Q: The target is a META domain-containing protein from Alphaproteobacteria: MQEGEWKVVSLGGQNVVTGSPATLLFSEDGQVSGNASCNRLVASYTVRGSEISITPGGTTMMMCPPELMEQEQKMMGLLQAVDTYRIDESGALVLGREAGKQIIARR

The starting nanobody, numbered sequentially along its chain, is: QVQLQESGGGLVEAGGSLRLSCLGSGLFFSELPMGWFRQAPGKEREFVASINIATGITNYADSVKGRFTISRDNAKNTVYLQMSSLKPEDTAVYYCAGKTRRLRVVWGQGTQVTVSS

Folding the sequences together gives this model.
């Protein structure tokens, strides 16, 4: 999970918009950062086994095209609700337990 | 609760000018990034201009750069879009928007701008 930048490919069972800049980077010091589709985000995270908790820290505040702002709102809501993580057989990061409420990312 | 009300739309001839106003209300209005968007018939809503309240930095879509100016009057809780050198392709419903600290977007109801040739 902590090795390299994860490119978000799916949010809540829907593919990201074409050309999406959405990313996540999990550092060893317990910080997650990235592009939340429109704004940069920083947050803290803790991991215990397969359980993960993400606590929002802050974001930049800018306006983007409407599709990226809608995606951002969805991404931030899903991140706040993430409870588990796993790396699947294809090497994808899967955040969240319920199939319709997951964040899926690739590196 | 943040609320936005646009005004100033209308019919104008190509090459003409028009100023749109967006009156805001609610807590923390003066701290929100604000923007203008537009939606032409049969098209998706698109970004036009934005202003960062804290820095005053503005951004524009390429299609309006040099012709449109976004500005703000904090004393009146109002954001403006000054449009000049208008073209028929600028015809759309124009929407004011603000982004909350939780990154939700608040939209106004829109004002029609029609540019005749």

A: Every structure and outcome here is a prediction from modelled interfaces, not a measurement.

Q: In the first step, how does the A97L variant fare compared with the starting design?

A: It is predicted to fare worse, so A97 stays. This CDR3 alanine only grazes the target's M63, and with leucine the nanobody cannot be placed reliably. There may be too little room for a larger side chain.

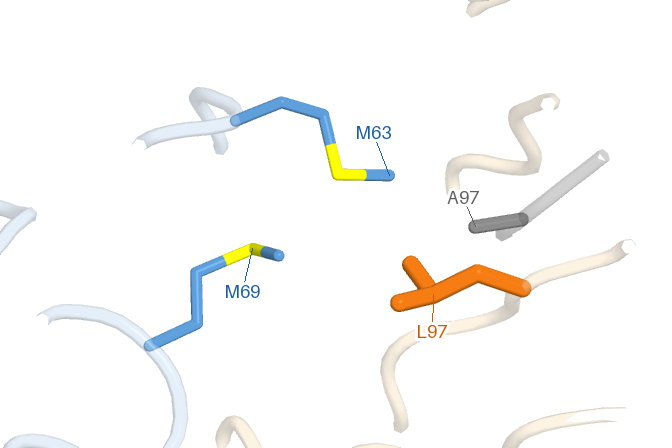
A97L is shown near target M63 and M69, with the old side chain gray, the new one orange and target residues blue. Here and below, any dashes link polar atoms that lie close in one sampled model; the description keeps to bonds found in a majority of the models.

Q: How does K99F alter the interaction?

A: The predicted interaction is greatly diminished, and K99 stays. This CDR3 lysine forms a salt bridge with target E72, hydrogen-bonds to the backbone of M62 and lies against M63 and M69. Phenylalanine can make neither polar contact, which may explain why no dependable complex emerges.

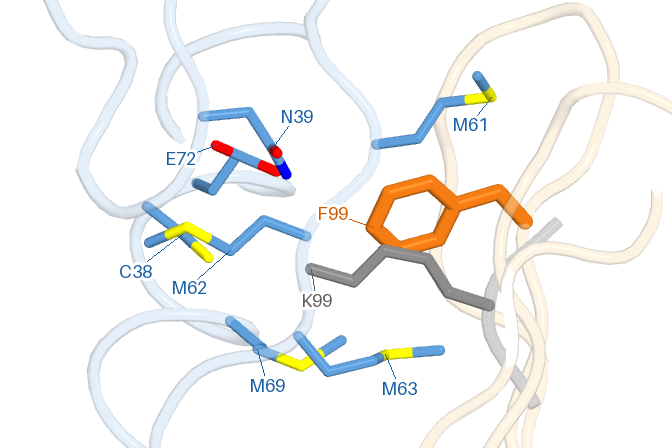
K99F is shown with target residues including M62, M63, M69 and E72.

Q: Does the variant with I53L and L103H gain or lose affinity?

A: It gains a great deal of predicted affinity and becomes the running best. In CDR3, L103 rests against target T59, M61 and E72. Histidine adds hydrogen bonds to T59 and E72 and reaches N39, so its polar ring seems to suit this spot. Binder W107 also meets target P66, while binder K99 loses M63. Position 53 in CDR2 makes no consistent contact either way, but the pairing leaves the credit uncertain.

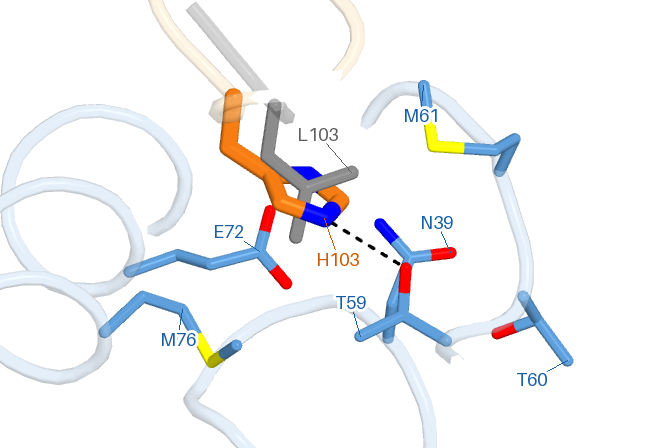
L103H is shown with target residues including N39, T59, M61 and E72.

Q: How is binding affected by L32A?

A: Hardly at all, by the prediction, and the running best keeps L32. Neither side chain at this CDR1 position holds a lasting contact with the target.

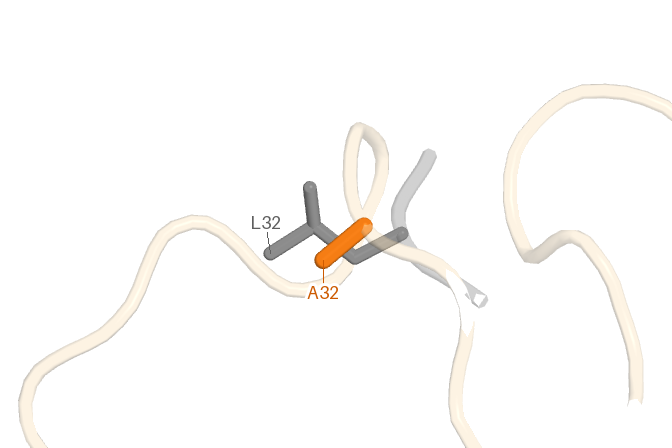
L32A is shown with no target residue close enough to draw.

Q: Does P33I lose or gain affinity relative to the running best?

A: It gains predicted affinity and is carried forward. P33 in CDR1 touches target M61 and M63, and isoleucine adds M62. Its branched hydrocarbon probably fits this methionine-rich loop more fully. Elsewhere, binder F47 picks up target M63, while binder H103 loses M61.

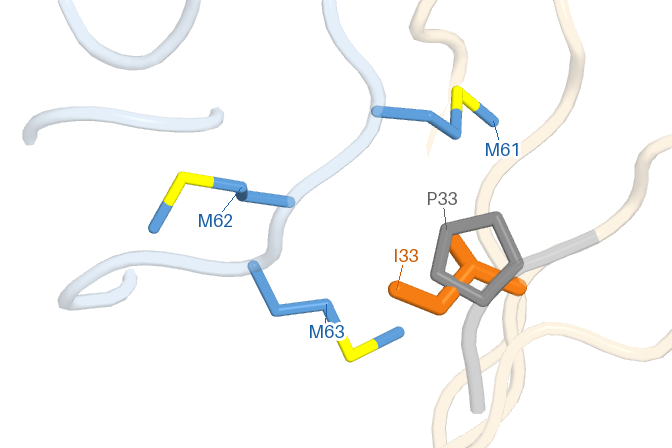
P33I is shown with target M61, M62 and M63.

Q: How does the E31L variant fare?

A: It is predicted to fare better and becomes the running best. E31 in CDR1 brushes target M61, whereas leucine has no consistent contact. However, binder L32 and H103 now both settle against M61, so the benefit may be indirect, through the way the loops sit.

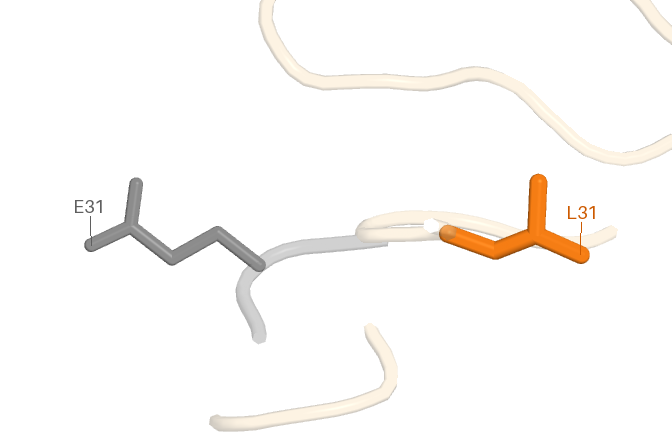
E31L is shown with the old binder laid onto the new pose and no target residue close enough to draw.

Q: How do G35V and K99M together alter the interaction?

A: The predicted interaction is greatly diminished, and both are dropped. G35 in CDR1 lies just within reach of target M63, and the variant has no reliable placement. Methionine lacks the charged amine that links binder K99 to target E72 and the M62 backbone, while valine may crowd M63. Either could be responsible.

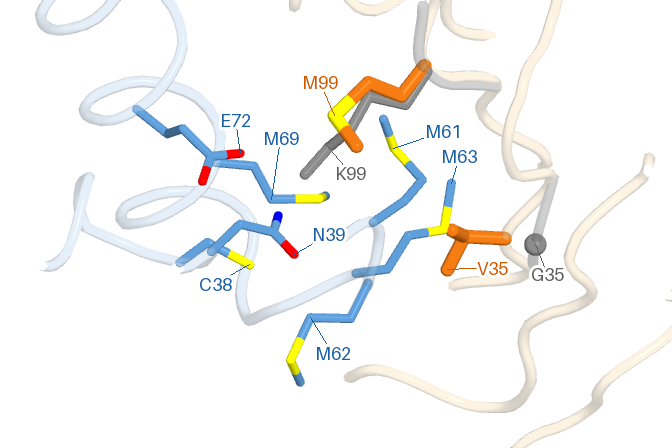
K99M and G35V are shown near target M62, M63 and E72, with the variant laid onto the earlier design's pose.

Q: Does combining L32N, S50K and A97F gain or lose affinity?

A: It loses much predicted affinity and is set aside. Binder position 32 still touches target M61, position 50 in CDR2 still touches M63, and F97 meets M63 more fully than alanine does. Yet binder I33 loses its hold on M61, M62 and M63. The added bulk around M63 plausibly pushes that loop away from I33.

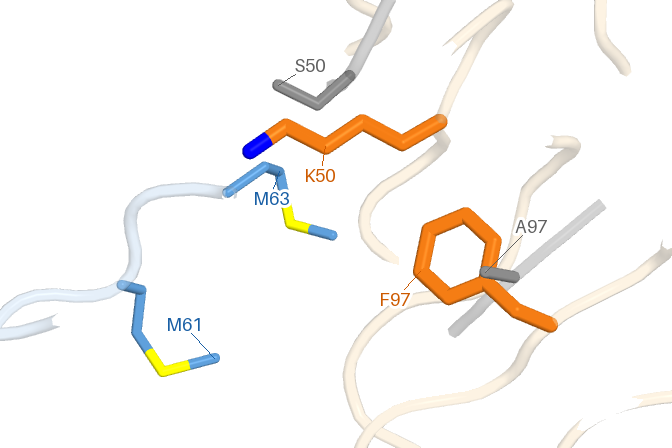
S50K and A97F are shown with target M61 and M63.

Q: How is binding affected by L32F, S50I and R102T?

A: Very negatively in the prediction, so none is kept. F32 and I50 retain the contacts with target M61 and M63 respectively, while T102 in CDR3 gives up arginine's faint contact with target M76 and Q80. Binder F47 loses target M63, and binder K99 loses M69. Larger side chains may disturb the neighbouring packing, though no single substitution can be blamed.

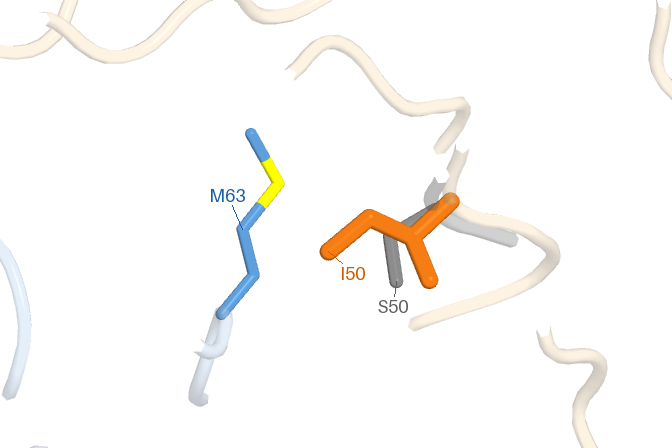
S50I is shown beside target M63.

Q: Relative to the running best, does R104S lose or gain affinity?

A: Neither, as predicted affinity is about the same, and R104 stays. This CDR3 arginine leans on target Q73, which serine scarcely reaches. That contact apparently contributes little.

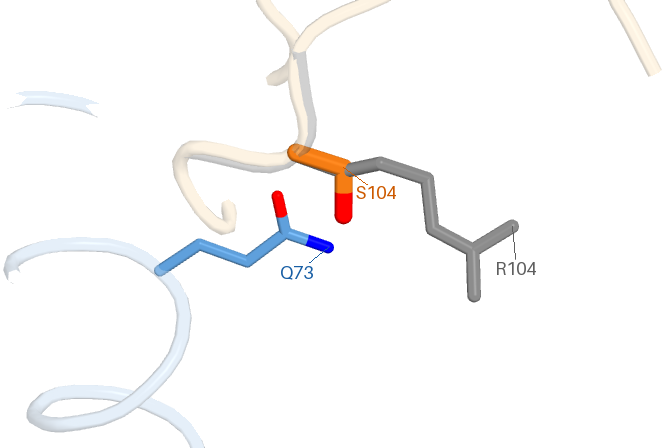
R104S is shown beside target Q73.

Q: How does the variant with G35P and T100V fare?

A: It is predicted to fare far worse and is discarded. Binder G35 and T100, the latter in CDR3, only skim target M63 and M61 respectively, and the variant yields no trustworthy complex. Such light contacts explain little, though proline could distort the backbone at position 35.

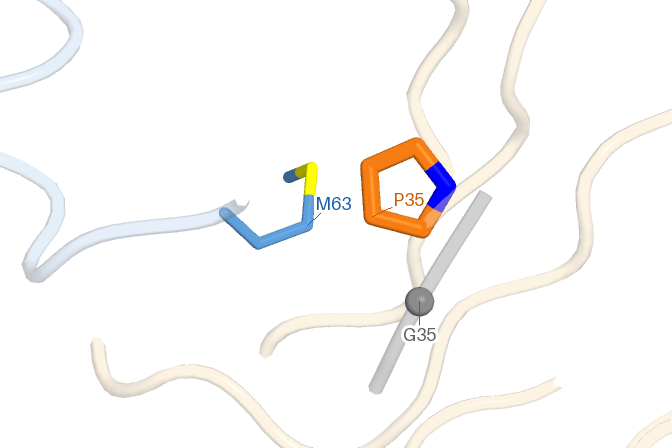
G35P is shown beside target M63.

Q: How do I33W and H103Y alter the interaction in this step?

A: The predicted interaction is greatly diminished, and neither is kept. I33 covers target M61 through M63, and H103 hydrogen-bonds to target T59 and E72. With larger rings at both positions, the nanobody finds no convincing fit, perhaps because one or both overfill their sites.

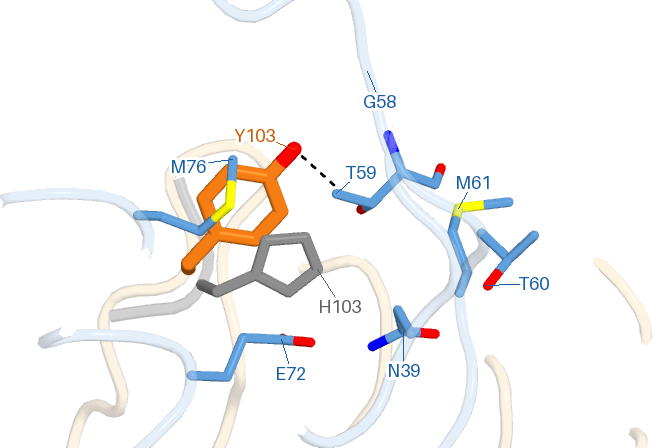
H103Y is shown with target residues including N39, T59, M61 and E72.

Q: Does H103Y alone gain or lose affinity?

A: It loses much predicted affinity, so H103 stays. Tyrosine keeps the hydrogen bond to target T59 but loses the one to E72, and touches Q73 and M76 in place of N39 and M61. Binder R104 also loses target Q73. Histidine's compact ring, with its two nitrogens, seems able to bridge T59 and E72 as neither tyrosine nor leucine does.

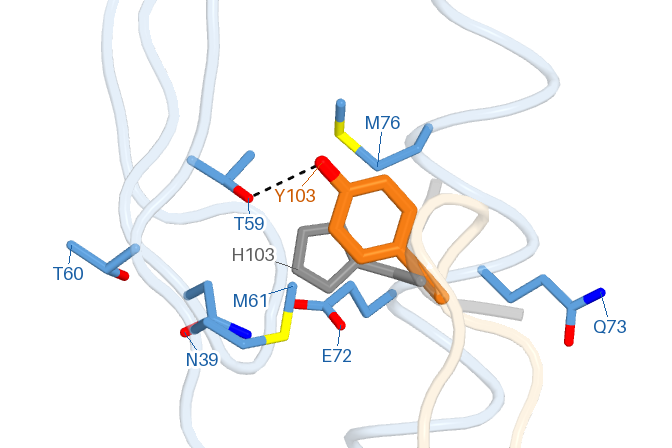
H103Y is shown with target residues including T59, E72, Q73 and M76.

Q: How is binding affected by L32A, N52K and R104V?

A: Positively, by the prediction, and all three enter the running best. A32 still touches target M61, V104 still touches Q73, and K52 in CDR2 just reaches M61, where asparagine has no regular contact. Binder H103 gains target M76, while binder K99 loses M69. These small shifts do not reveal which substitution helps.

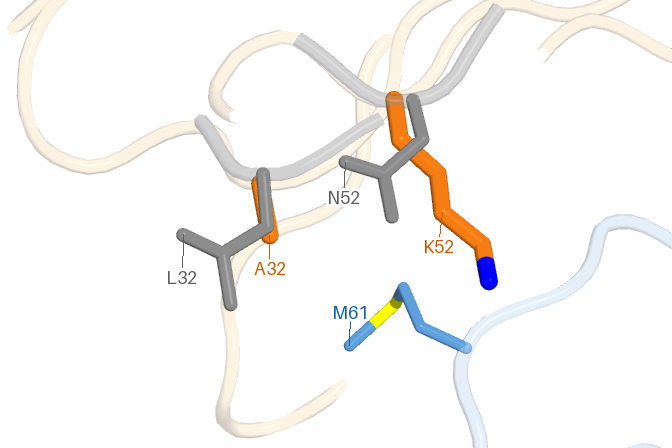
L32A and N52K are shown with target M61.

Q: Does the variant with I33F and G98N lose or gain affinity against that design?

A: It loses much predicted affinity and is dropped. I33 lies along target M61, M62 and M63, and G98 in CDR3 grazes M63. The variant cannot be placed with confidence. Both substitutions add bulk beside the same loop, so crowding is a reasonable inference.

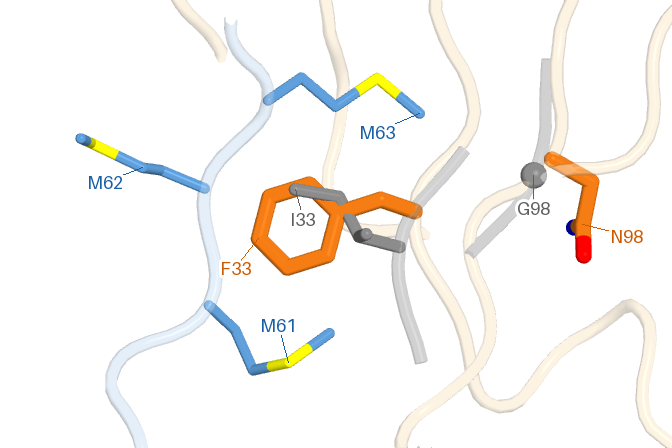
I33F and G98N are shown with target M61, M62 and M63.

Q: How does the combination of G35P, G98A and V105D fare?

A: It is predicted to fare far worse, leaving the running best unchanged. Both glycines sit at the edge of target M63, while V105 in CDR3 rests on target M69 and hydrogen-bonds through its backbone to Q73. No reliable complex emerges. Aspartate would put a charge against a hydrophobic methionine, and replacing either glycine may add strain.

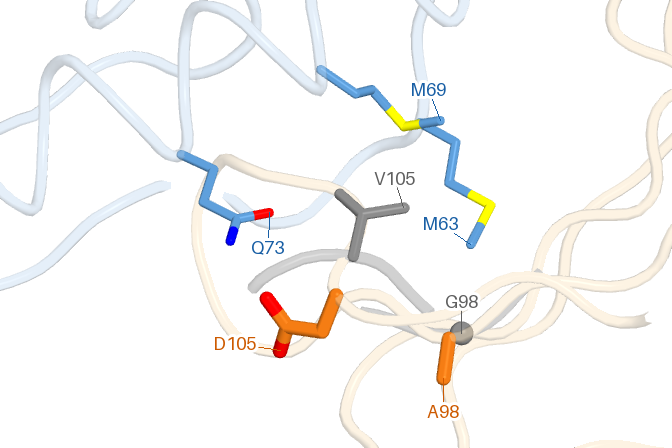
V105D and G98A are shown near target M63, M69 and Q73, with the variant laid onto the earlier design's pose.

Q: How do I33M and V104R alter the interaction?

A: The predicted interaction is diminished, so I33 and V104 stay. M33 still meets target M61, M62 and M63, and R104 still meets Q73, so the contacts do not explain the loss. Both new side chains are more flexible and may cost more to hold in place.

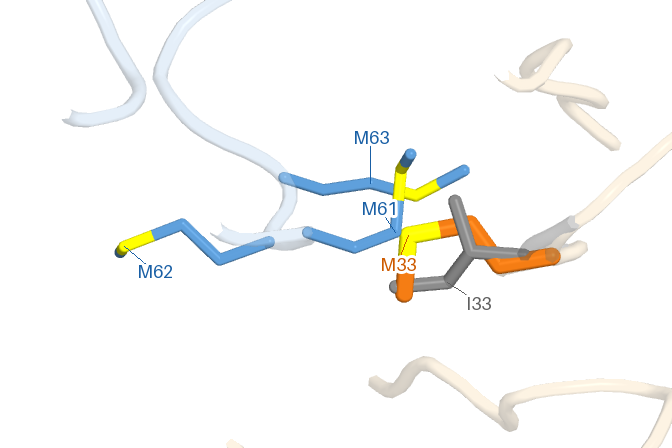
I33M is shown with target M61, M62 and M63.

Q: Does the variant with S50Y, G98M and K99H gain or lose affinity?

A: It loses much predicted affinity and is not kept. S50 and G98 both border target M63, and the variant has no dependable placement. Tyrosine and methionine may crowd that spot, while histidine, shorter and mostly neutral, is unlikely to reproduce lysine's bonds to target E72 and the M62 backbone.

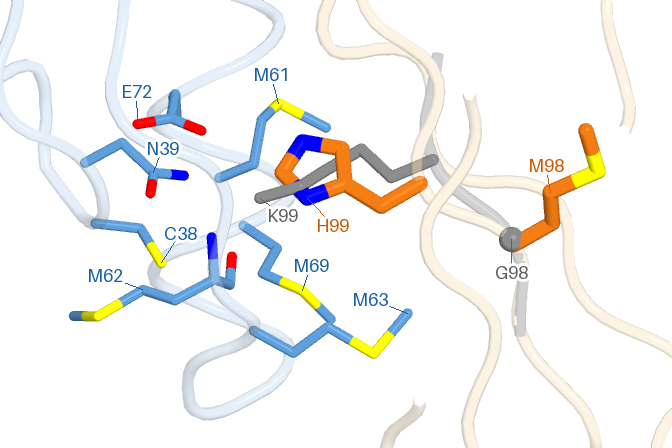
K99H and G98M are shown with target residues including M62, M63 and E72.

Q: Which design is best overall?

A: The one carrying E31L, L32A, P33I, N52K, I53L, L103H and R104V, which has a confidently modelled interface and is predicted to bind far better than the start: QVQLQESGGGLVEAGGSLRLSCLGSGLFFSLAIMGWFRQAPGKEREFVASIKLATGITNYADSVKGRFTISRDNAKNTVYLQMSSLKPEDTAVYYCAGKTRRHVVVWGQGTQVTVSS

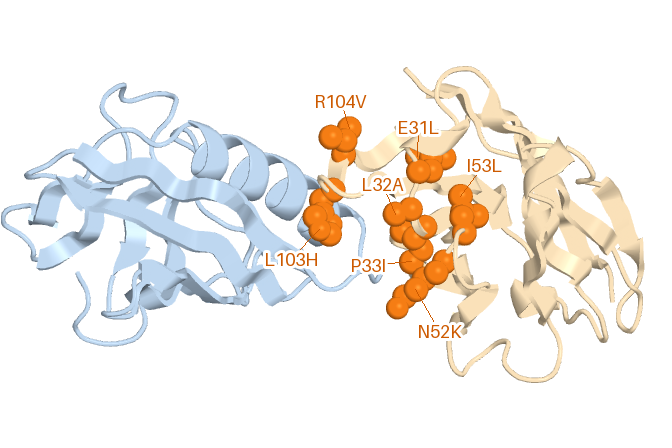
The whole final complex is shown with the target pale blue, the binder pale orange and side chains that differ from the start as orange spheres.

Q: What does this target want from a binder?

A: The predictions favor hydrophobic cover for the target's M61 to M63 loop and its helical P66 and M69. Binder I33 spans the loop, with A32 beside M61 and V105 against M69. The framework contributes too: F37 and F47 meet target M63, F37 and W107 meet P66 and M69, and R45 lies against P66.

They also favor two polar anchors in CDR3: lysine at 99 for target E72 and the M62 backbone, and histidine at 103 for target T59 and E72. Binder position 104, beside target Q73, is more tolerant.

The predictions argue against replacing K99 or putting tyrosine at 103. They also favor keeping binder G35, S50, A97 and G98 small around target M63, and avoiding aromatic rings at 33 or a negative charge at 105. Apart from A97L, though, that last advice rests on substitutions made in combination.